Side-chain replacements in a nanobody against NrdH-redoxin

The surface of NrdH-redoxin, a small bacterial redox protein, mixes charged, polar and nonpolar groups. A nanobody must cover part of it closely while compensating for the water it strips from polar atoms. The structures and binding effects described here are all computed, and none is measured.

Target: MSPPQNVKKPLLSAGNWANQPPAHRVTLLTKDGCHLCEDARAVVTAACRDTGSEFTEVDITTDSALLRDYANYIPVVFVDGAPWDQLRIDEQRLRNMLG

Starting nanobody: QVQLQESGGGLVQAGGSLRLSCAGSGRSLSRYSVAWFRQAPGKEREFVSSIMRNIDITVYRDSVKGRFTIARDNAANAVYLQMNSLKPEDTAVYYCAAFEFREWRAYWGQGTQVTVSS

Structure prediction before any mutation:
Amino acid sequence: MSPPQNVKKPLLSAGNWANQPPAHRVTLLTKDGCHLCEDARAVVTAACRDTGSEFTEVDITTDSALLRDYANYIPVVFVDGAPWDQLRIDEQRLRNMLG
Amino acid sequence: QVQLQESGGGLVQAGGSLRLSCAGSGRSLSRYSVAWFRQAPGKEREFVSSIMRNIDITVYRDSVKGRFTIARDNAANAVYLQMNSLKPEDTAVYYCAAFEFREWRAYWGQGTQVTVSS
């Protein structure tokens, strides 16, 4: 079964973060050899640097449960622990969320 | 679908501790990333802490780092928020939410009141 493209995003709107902290924590799920992941890493790195947000990358091949759950959807972006976006990550949307 | 019920709130003096529980029913909470949010009177809801599904990553709002700890207990089908060194600004209704990535859905509890007096 193919993963959905352009899934409705994000699960939490910017309004749900109304007392937006000065910085967010972004988590990026990836694996080696994933071209979309390379693109997403570039976008997330730049957006986090420019907005002062923290960023952590997690290699899903390090855990069989992560691989089972996310392999068909990577790259996956979480903002503050909530799933935010996947596959092709829009830089402007992310900057707007973080900034 | 999962149903969530928060508990463990109450009145506590500044410097005190409380442990909130987010109990799941209907489905195992192990299937979800779980987060705590809080809402003080006259303010919008804000993120507090989260624990991701199936990985050992926890996230905290900066103002609670070092004071709050989120933990998952799959045997009890619950997620806890241990709140230490409480401050009056931590006063709020605390909500837990469970996020299901595959269906892109969020499930919310009813909330539990935490009041920290000076």
């Amino acid at each position: 079964m193919s993963p959905p493209q352009n899934v409705k995003k994000p699960l939490l709107s910017a309004g749900n973060w109304a007392n937006q902290p000065p910085a967010h924590r972004v988590t990026l799920l990836t694996k080696d050899g994933c071209h979309l992941c390379e693109d997403a890493r570039a976008v997330v790195t730049a957006a986090c640097r420019d907005t002062g947000s923290e960023f952590t990358e997690v290699d899903i091949t390090t855990d069989s449960a992560l691989l089972r759950d996310y392999a068909n959807y990577i790259p996956v972006v979480f903002v503050d622990g909530a799933p935010w976006d996947q596959l092709r990550i829009d830089e402007q949307r992310l900057r707007n969320m973080l900034g | 679908q999962v149903q969530l019920q928060e508990s463990g709130g109450g009145l506590v003096q500044a410097g005190g501790s409380l442990r909130l529980s987010c109990a799941g029913s209907g489905r195992s909470l192990s299937r979800y990333s779980v987060a705590w949010f809080r809402q003080a009177p006259g303010k919008e809801r804000e993120f507090v802490s989260s624990i991701m599904r199936n990985i050992d990553i926890t996230v905290y709002r900066d103002s609670v780092k070092g004071r709050f700890t989120i933990a998952r207990d799959n045997a009890a089908n619950a997620v806890y928020l241990q709140m230490n060194s409480l401050k009056p600004e931590d006063t709020a209704v605390y909500y837990c939410a469970a996020f299901e990535f595959r269906e892109w859905r969020a499930y919310w509890g009813q909330g539990t009141q935490v009041t920290v007096s000076s």

Residues are numbered sequentially along each chain, without an antibody numbering scheme. Replacements are always in the binder, and each mutant is compared with the parent sequence, the best design up to that point. The starting nanobody has no reliably modelled position on the target.

The mutant I57W+V59W+F101M leaves predicted binding essentially unchanged. Two bulky rings in CDR2 and a flexible side chain in CDR3 still yield no dependable complex, so the starting sequence remains the parent.

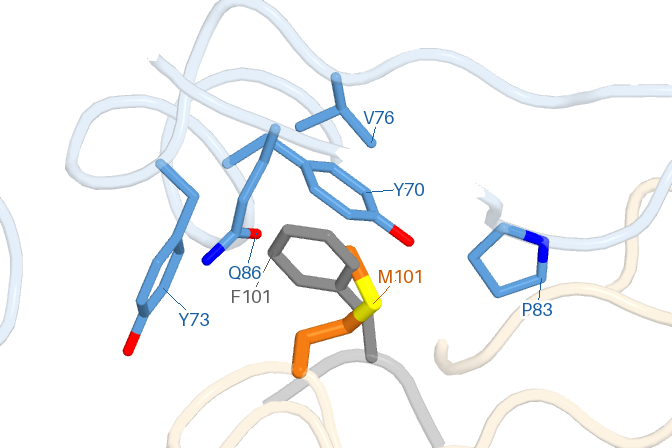
F101M near target Y70, Y73 and P83, with the old side chain gray, the new one orange and target residues blue. The close-ups each come from a single predicted structure, whose polar contacts are dashed; only those that persist from model to model count as bonds in the text.

With R53Y+N54G+W104M, predicted binding is again about the same. These CDR2 and CDR3 replacements also leave the placement uncertain, and they are dropped.

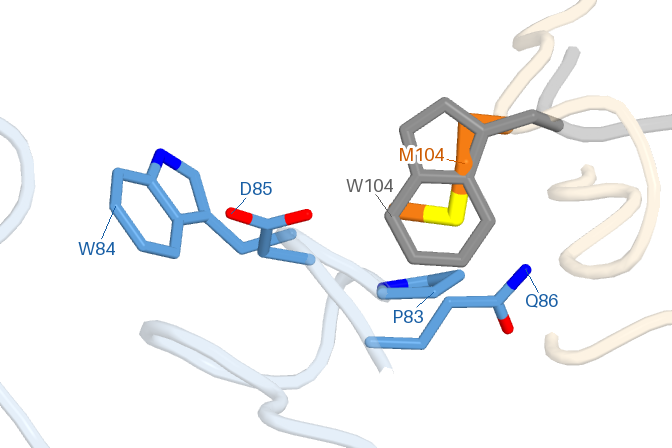
W104M near target P83, W84 and D85, with the old binder laid onto the new pose.

R53H+F99M makes predicted binding stronger and becomes the parent sequence. A defined complex now appears. In CDR2, H53 lies against target Y70 and hydrogen bonds to it, while M99 in CDR3 rests on target W17 and P83. Histidine offers both a flat face and polar nitrogens to a tyrosine, and methionine can bend around nonpolar rings. Either replacement, or both, may be responsible.

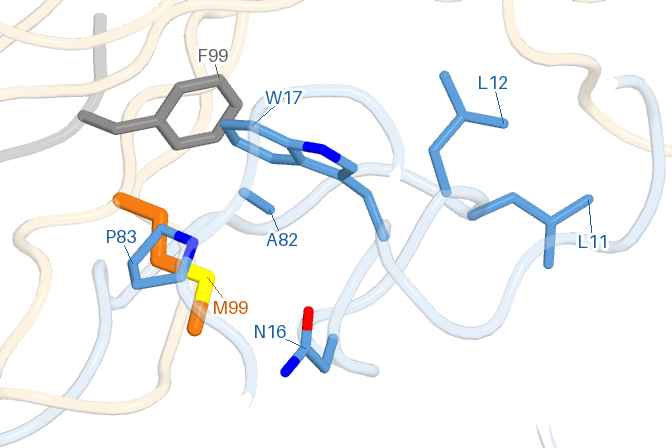
F99M among target L11, W17, A82 and P83.

For V59H, predicted binding holds level. Histidine touches target R25 and D80 just as valine does in this CDR2 position. Elsewhere, binder R45 gains a backbone hydrogen bond to target Q20 and binder W104 reaches target Q86, without evident benefit. The parent is retained.

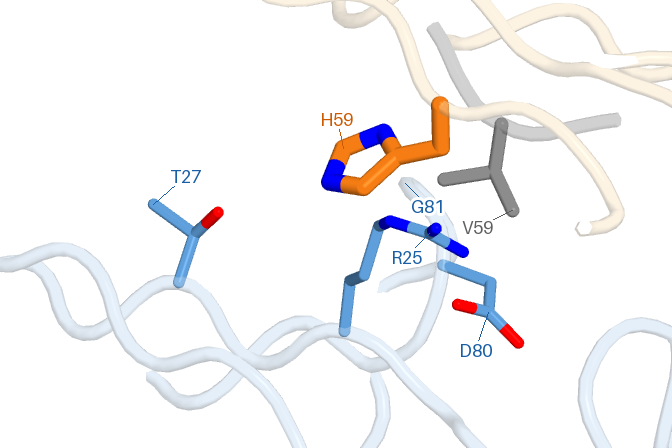
V59H beside target R25, D80 and G81.

N54T+V59Y produces little change in predicted binding and is not kept. T54 preserves the asparagine's hydrogen bond to target D69 and adds contact with target A65 and L66. Y59 extends to target G81 and hydrogen bonds to target T27. Additional contacts evidently do not guarantee a gain.

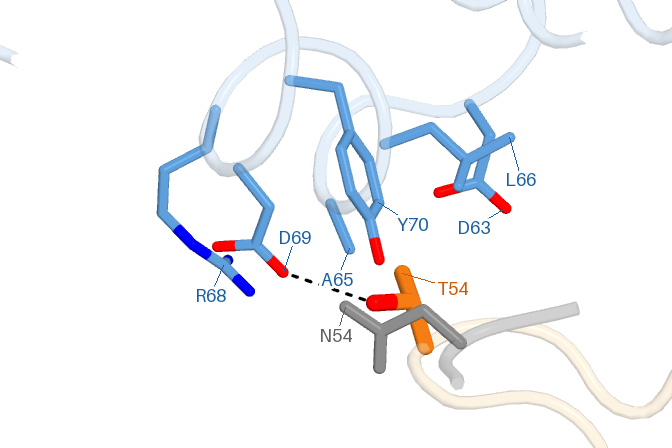
N54T near target A65, L66 and D69.

Predicted binding is weaker for W104G. The CDR3 tryptophan covers target P83, W84 and D85, and with glycine the complex is no longer well defined. Lost nonpolar surface and a looser loop are both plausible causes. W104 stays in the parent.

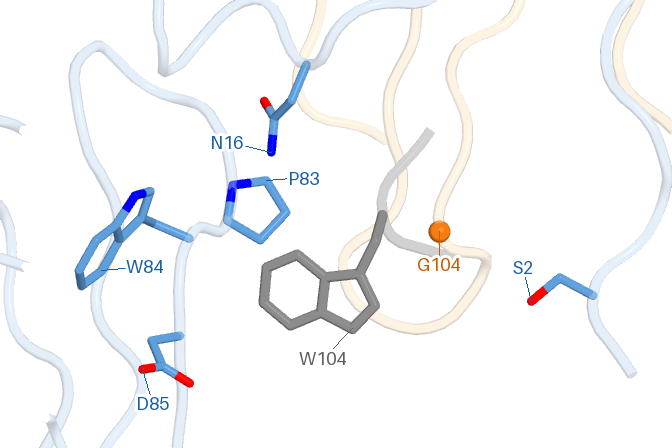
W104G near target P83, W84 and D85, with the mutant laid onto the parent's pose.

S33D makes predicted binding much weaker. The parent's CDR1 serine touches target W17 and hydrogen bonds to the backbone of target G81, whereas the mutant cannot be placed reliably. The position may have little room for a larger group, and a partly buried charge would add to the cost. Serine is retained.

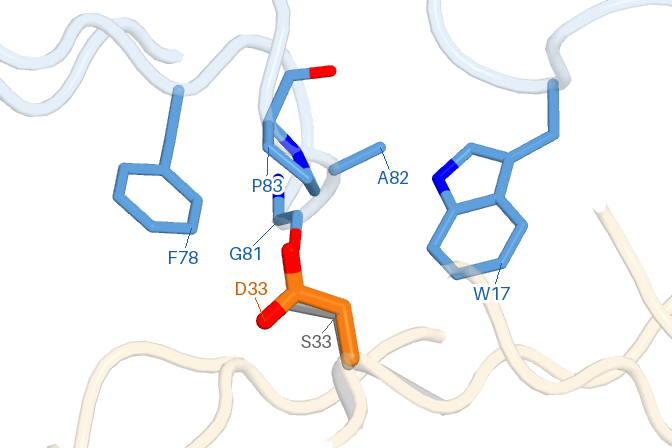
S33D near target W17, F78 and G81, with the mutant laid onto the parent's pose.

N54L gives stronger predicted binding and is carried forward. Leucine gives up the hydrogen bond to target D69 and settles against helical target residues A65 and L66. Threonine reaches the same pair without a gain in N54T+V59Y, so leucine's larger hydrocarbon surface may be what counts. The binder also shifts: H53 meets target D69, I55 meets target V58, and binder K65 moves away from the like charge of target R25.

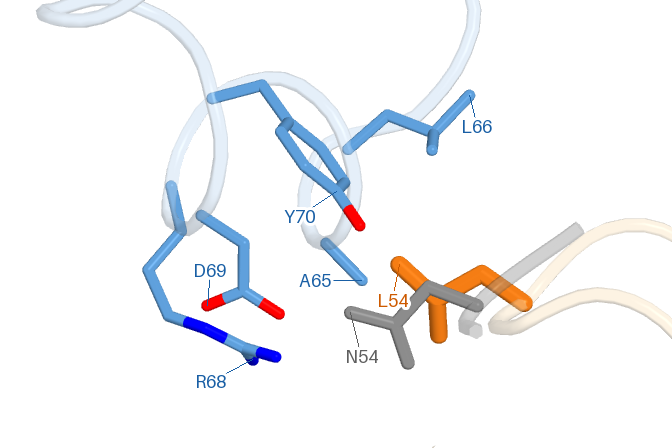
N54L beside target A65, L66 and D69.

With V59H+W104M+R105S, predicted binding is stronger, and this mutant becomes the parent sequence. The pose moves again. H59 keeps valine's contacts and adds a hydrogen bond to the backbone of target G81. W104 lies on target P4, P10 and L11 in the outgoing parent, but M104 occupies target P83, W84 and D85 and pairs its backbone with that of target L11.

In CDR3, S105 touches target K8, where arginine has no steady partner, so removing a positive charge near this lysine may help. The binder's framework also gains contact with target N6, while I55, I57 and F101 each lose a contact. V59H alone is neutral in an earlier parent, and no single replacement can be credited here.

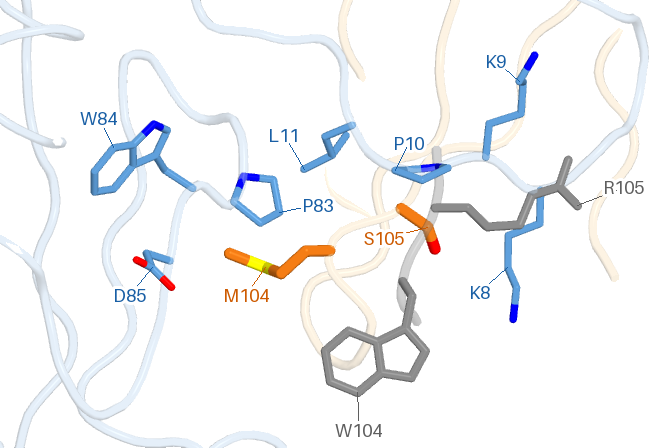
W104M+R105S near target K8, L11, P83 and W84, with the old binder laid onto the new pose.

Predicted binding becomes much weaker with S33T+H59V+S105Q, which is discarded. T33 engages target W17 and G81 more than serine, which now only grazes the surface. However, V59 lacks the hydrogen bond to target G81, and Q105 loses target K8. The binder shifts toward target W17 and releases target N6, apparently a poor exchange.

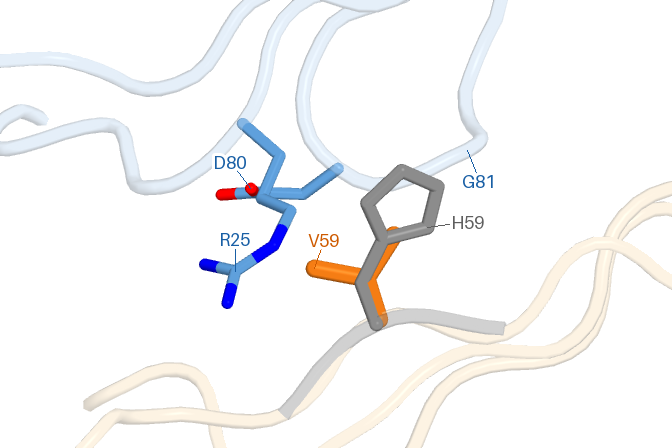
H59V near target R25, D80 and G81, with the old binder laid onto the new pose.

S33R+H53Y also gives much weaker predicted binding, and the parent stands. No dependable complex remains. Arginine may crowd the space near target F78, G81 and P83, and tyrosine may be unable to reproduce the hydrogen bonds from H53 to target D69 and Y70.

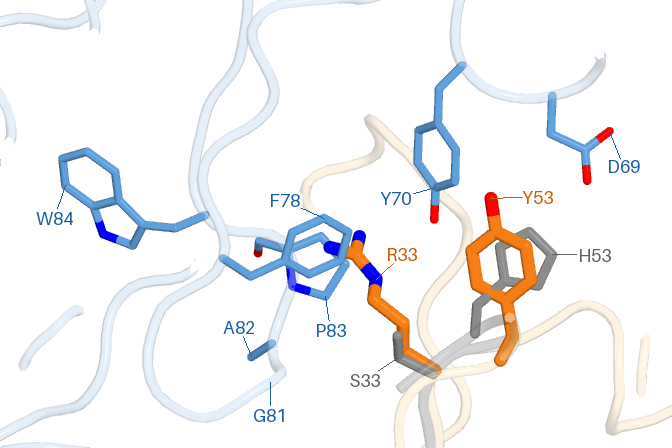
S33R+H53Y near target D69, Y70, F78 and P83, with the mutant laid onto the parent's pose.

For M99I+F101L+M104V, predicted binding is much weaker and the placement becomes uncertain. All three parent residues touch target P83, with M99 also reaching target L11 and A82, and CDR3 residue F101 reaching target Y70 and Y73. The replacements are all nonpolar, which suggests that length and shape matter as well as hydrophobicity. None is kept.

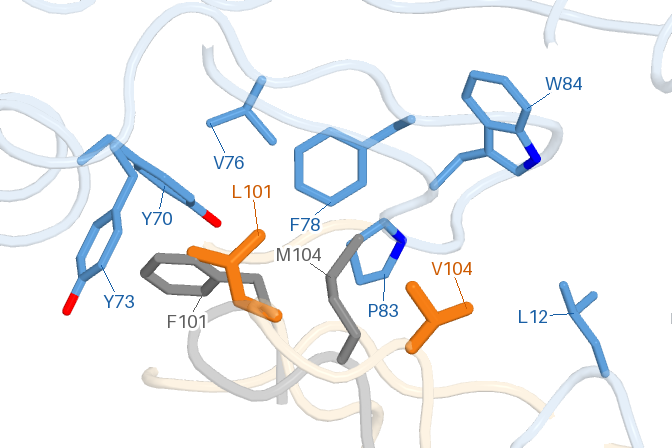
M104V+F101L near target Y70, Y73, P83 and W84.

V34L+I55L+E103D yields stronger predicted binding and takes over as the parent sequence. Position 34 in CDR1 has no steady target contact before or after. In CDR2, L55 keeps target L66 but loses target L29, and in CDR3, D103 preserves the glutamate's salt bridge to target K8. Binder F101 gains contact with target D69. These small differences do not clearly explain the gain.

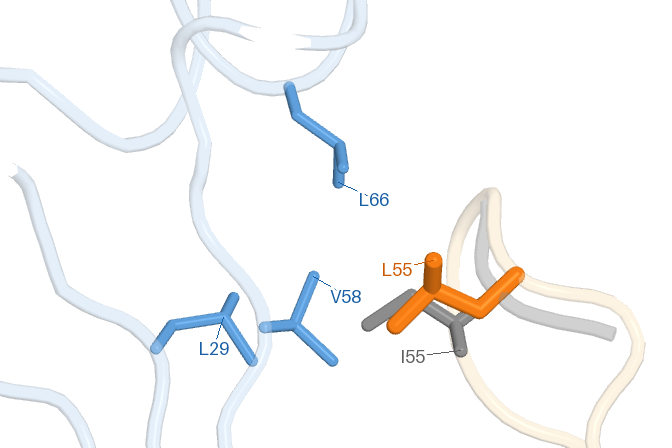
I55L near target L29, V58 and L66.

L55I+E100L+F101L leads to much weaker predicted binding and is dropped. I55 regains target L29. L100 lies against target K8, replacing a CDR3 glutamate that only brushes target P83. L101 keeps target Y70, Y73 and P83 and trades target D69 for V76, while binder R102 loses its backbone hydrogen bond to target Q86. Loss of an aromatic ring beside the tyrosines, or of a negative charge near the lysine, could contribute.

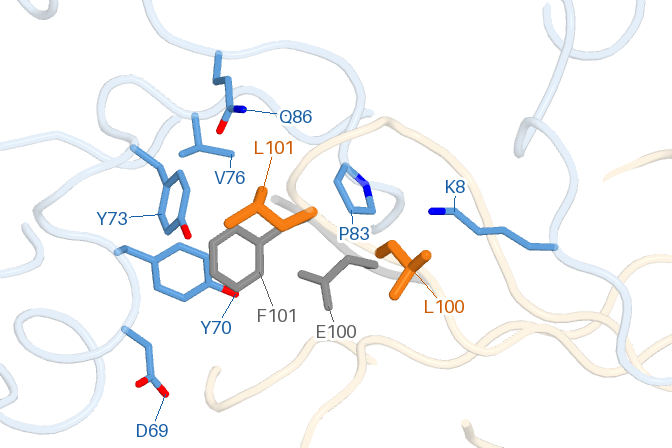
F101L+E100L near target K8, Y70, Y73 and P83.

With S50L, predicted binding is weaker. The CDR2 serine hydrogen bonds to the backbone of target D80, whereas leucine only rests against target G81 and A82. Exposed backbone in this loop probably suits a small polar partner better than a bulky hydrocarbon, and S50 remains.

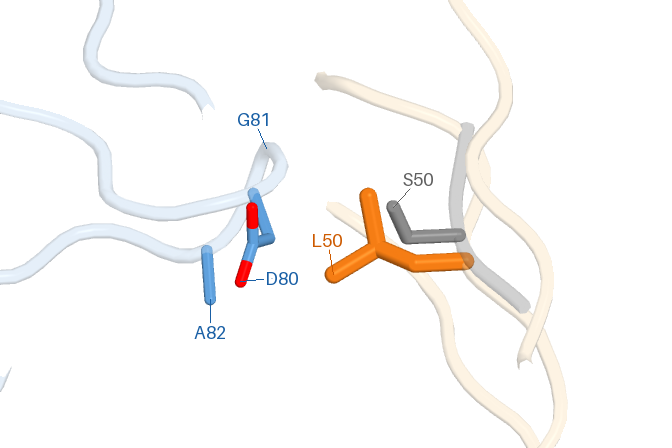
S50L beside target D80, G81 and A82.

Predicted binding is much weaker for M99V+R102S, leaving the parent in place. V99 keeps target L11 and P83 but loses A82, and the pose shifts. S102 retains the arginine's contact with target Y73 and its backbone hydrogen bond to target Q86. Methionine's reach may matter, but the contacts hardly account for so large a loss.

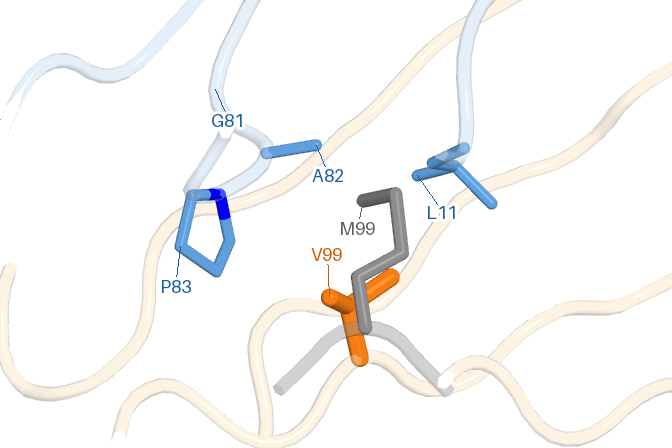
M99V near target L11, A82 and P83.

S33N+R102G results in much weaker predicted binding and no reliable placement, so it is not adopted. Asparagine enlarges the side chain near target G81 and P83, and glycine removes the one that lies on target Y73. Every replacement at position 33 is larger than serine and occurs in a poorer mutant, consistent with limited room, although only S33D is tested alone.

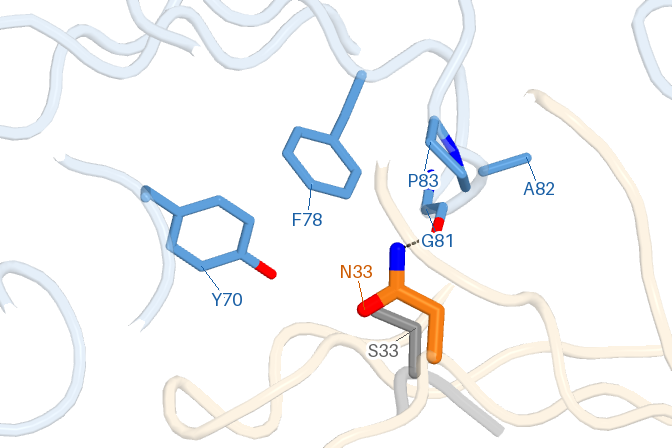
S33N near target F78, G81, A82 and P83.

The best design overall is V34L+R53H+N54L+I55L+V59H+F99M+E103D+W104M+R105S. Its predicted binding is much stronger than that of the starting nanobody, and its interface is modelled with confidence.

Final sequence: QVQLQESGGGLVQAGGSLRLSCAGSGRSLSRYSLAWFRQAPGKEREFVSSIMHLLDITHYRDSVKGRFTIARDNAANAVYLQMNSLKPEDTAVYYCAAMEFRDMSAYWGQGTQVTVSS

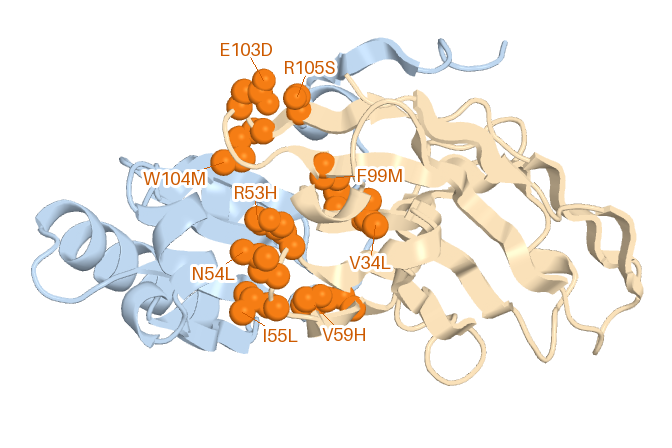
The final complex, with the target pale blue, the binder pale orange and side chains that differ from the start as orange spheres.

The predictions favor a binder whose CDR3 surrounds target P83 with long or aromatic side chains: M99 toward target L11 and A82, F101 toward Y70 and Y73, and M104 along W84 to Q86. On the target helix, they favor H53 hydrogen bonding to Y70, with L54 and L55 covering L66. Polar groups complete the interface, with binder S50 at the backbone of target D80, H59 near target R25 and D80, and acidic D103 and small S105 at target K8. Framework F37 and F47 cover target W17, although neither is varied. The predictions disfavor aspartate at position 33, leucine at 50 and glycine at 104. Less certainly, because the evidence comes from combined replacements, they also disfavor other residues larger than serine at 33, branched side chains at 99, leucine at 101 and shortening R102.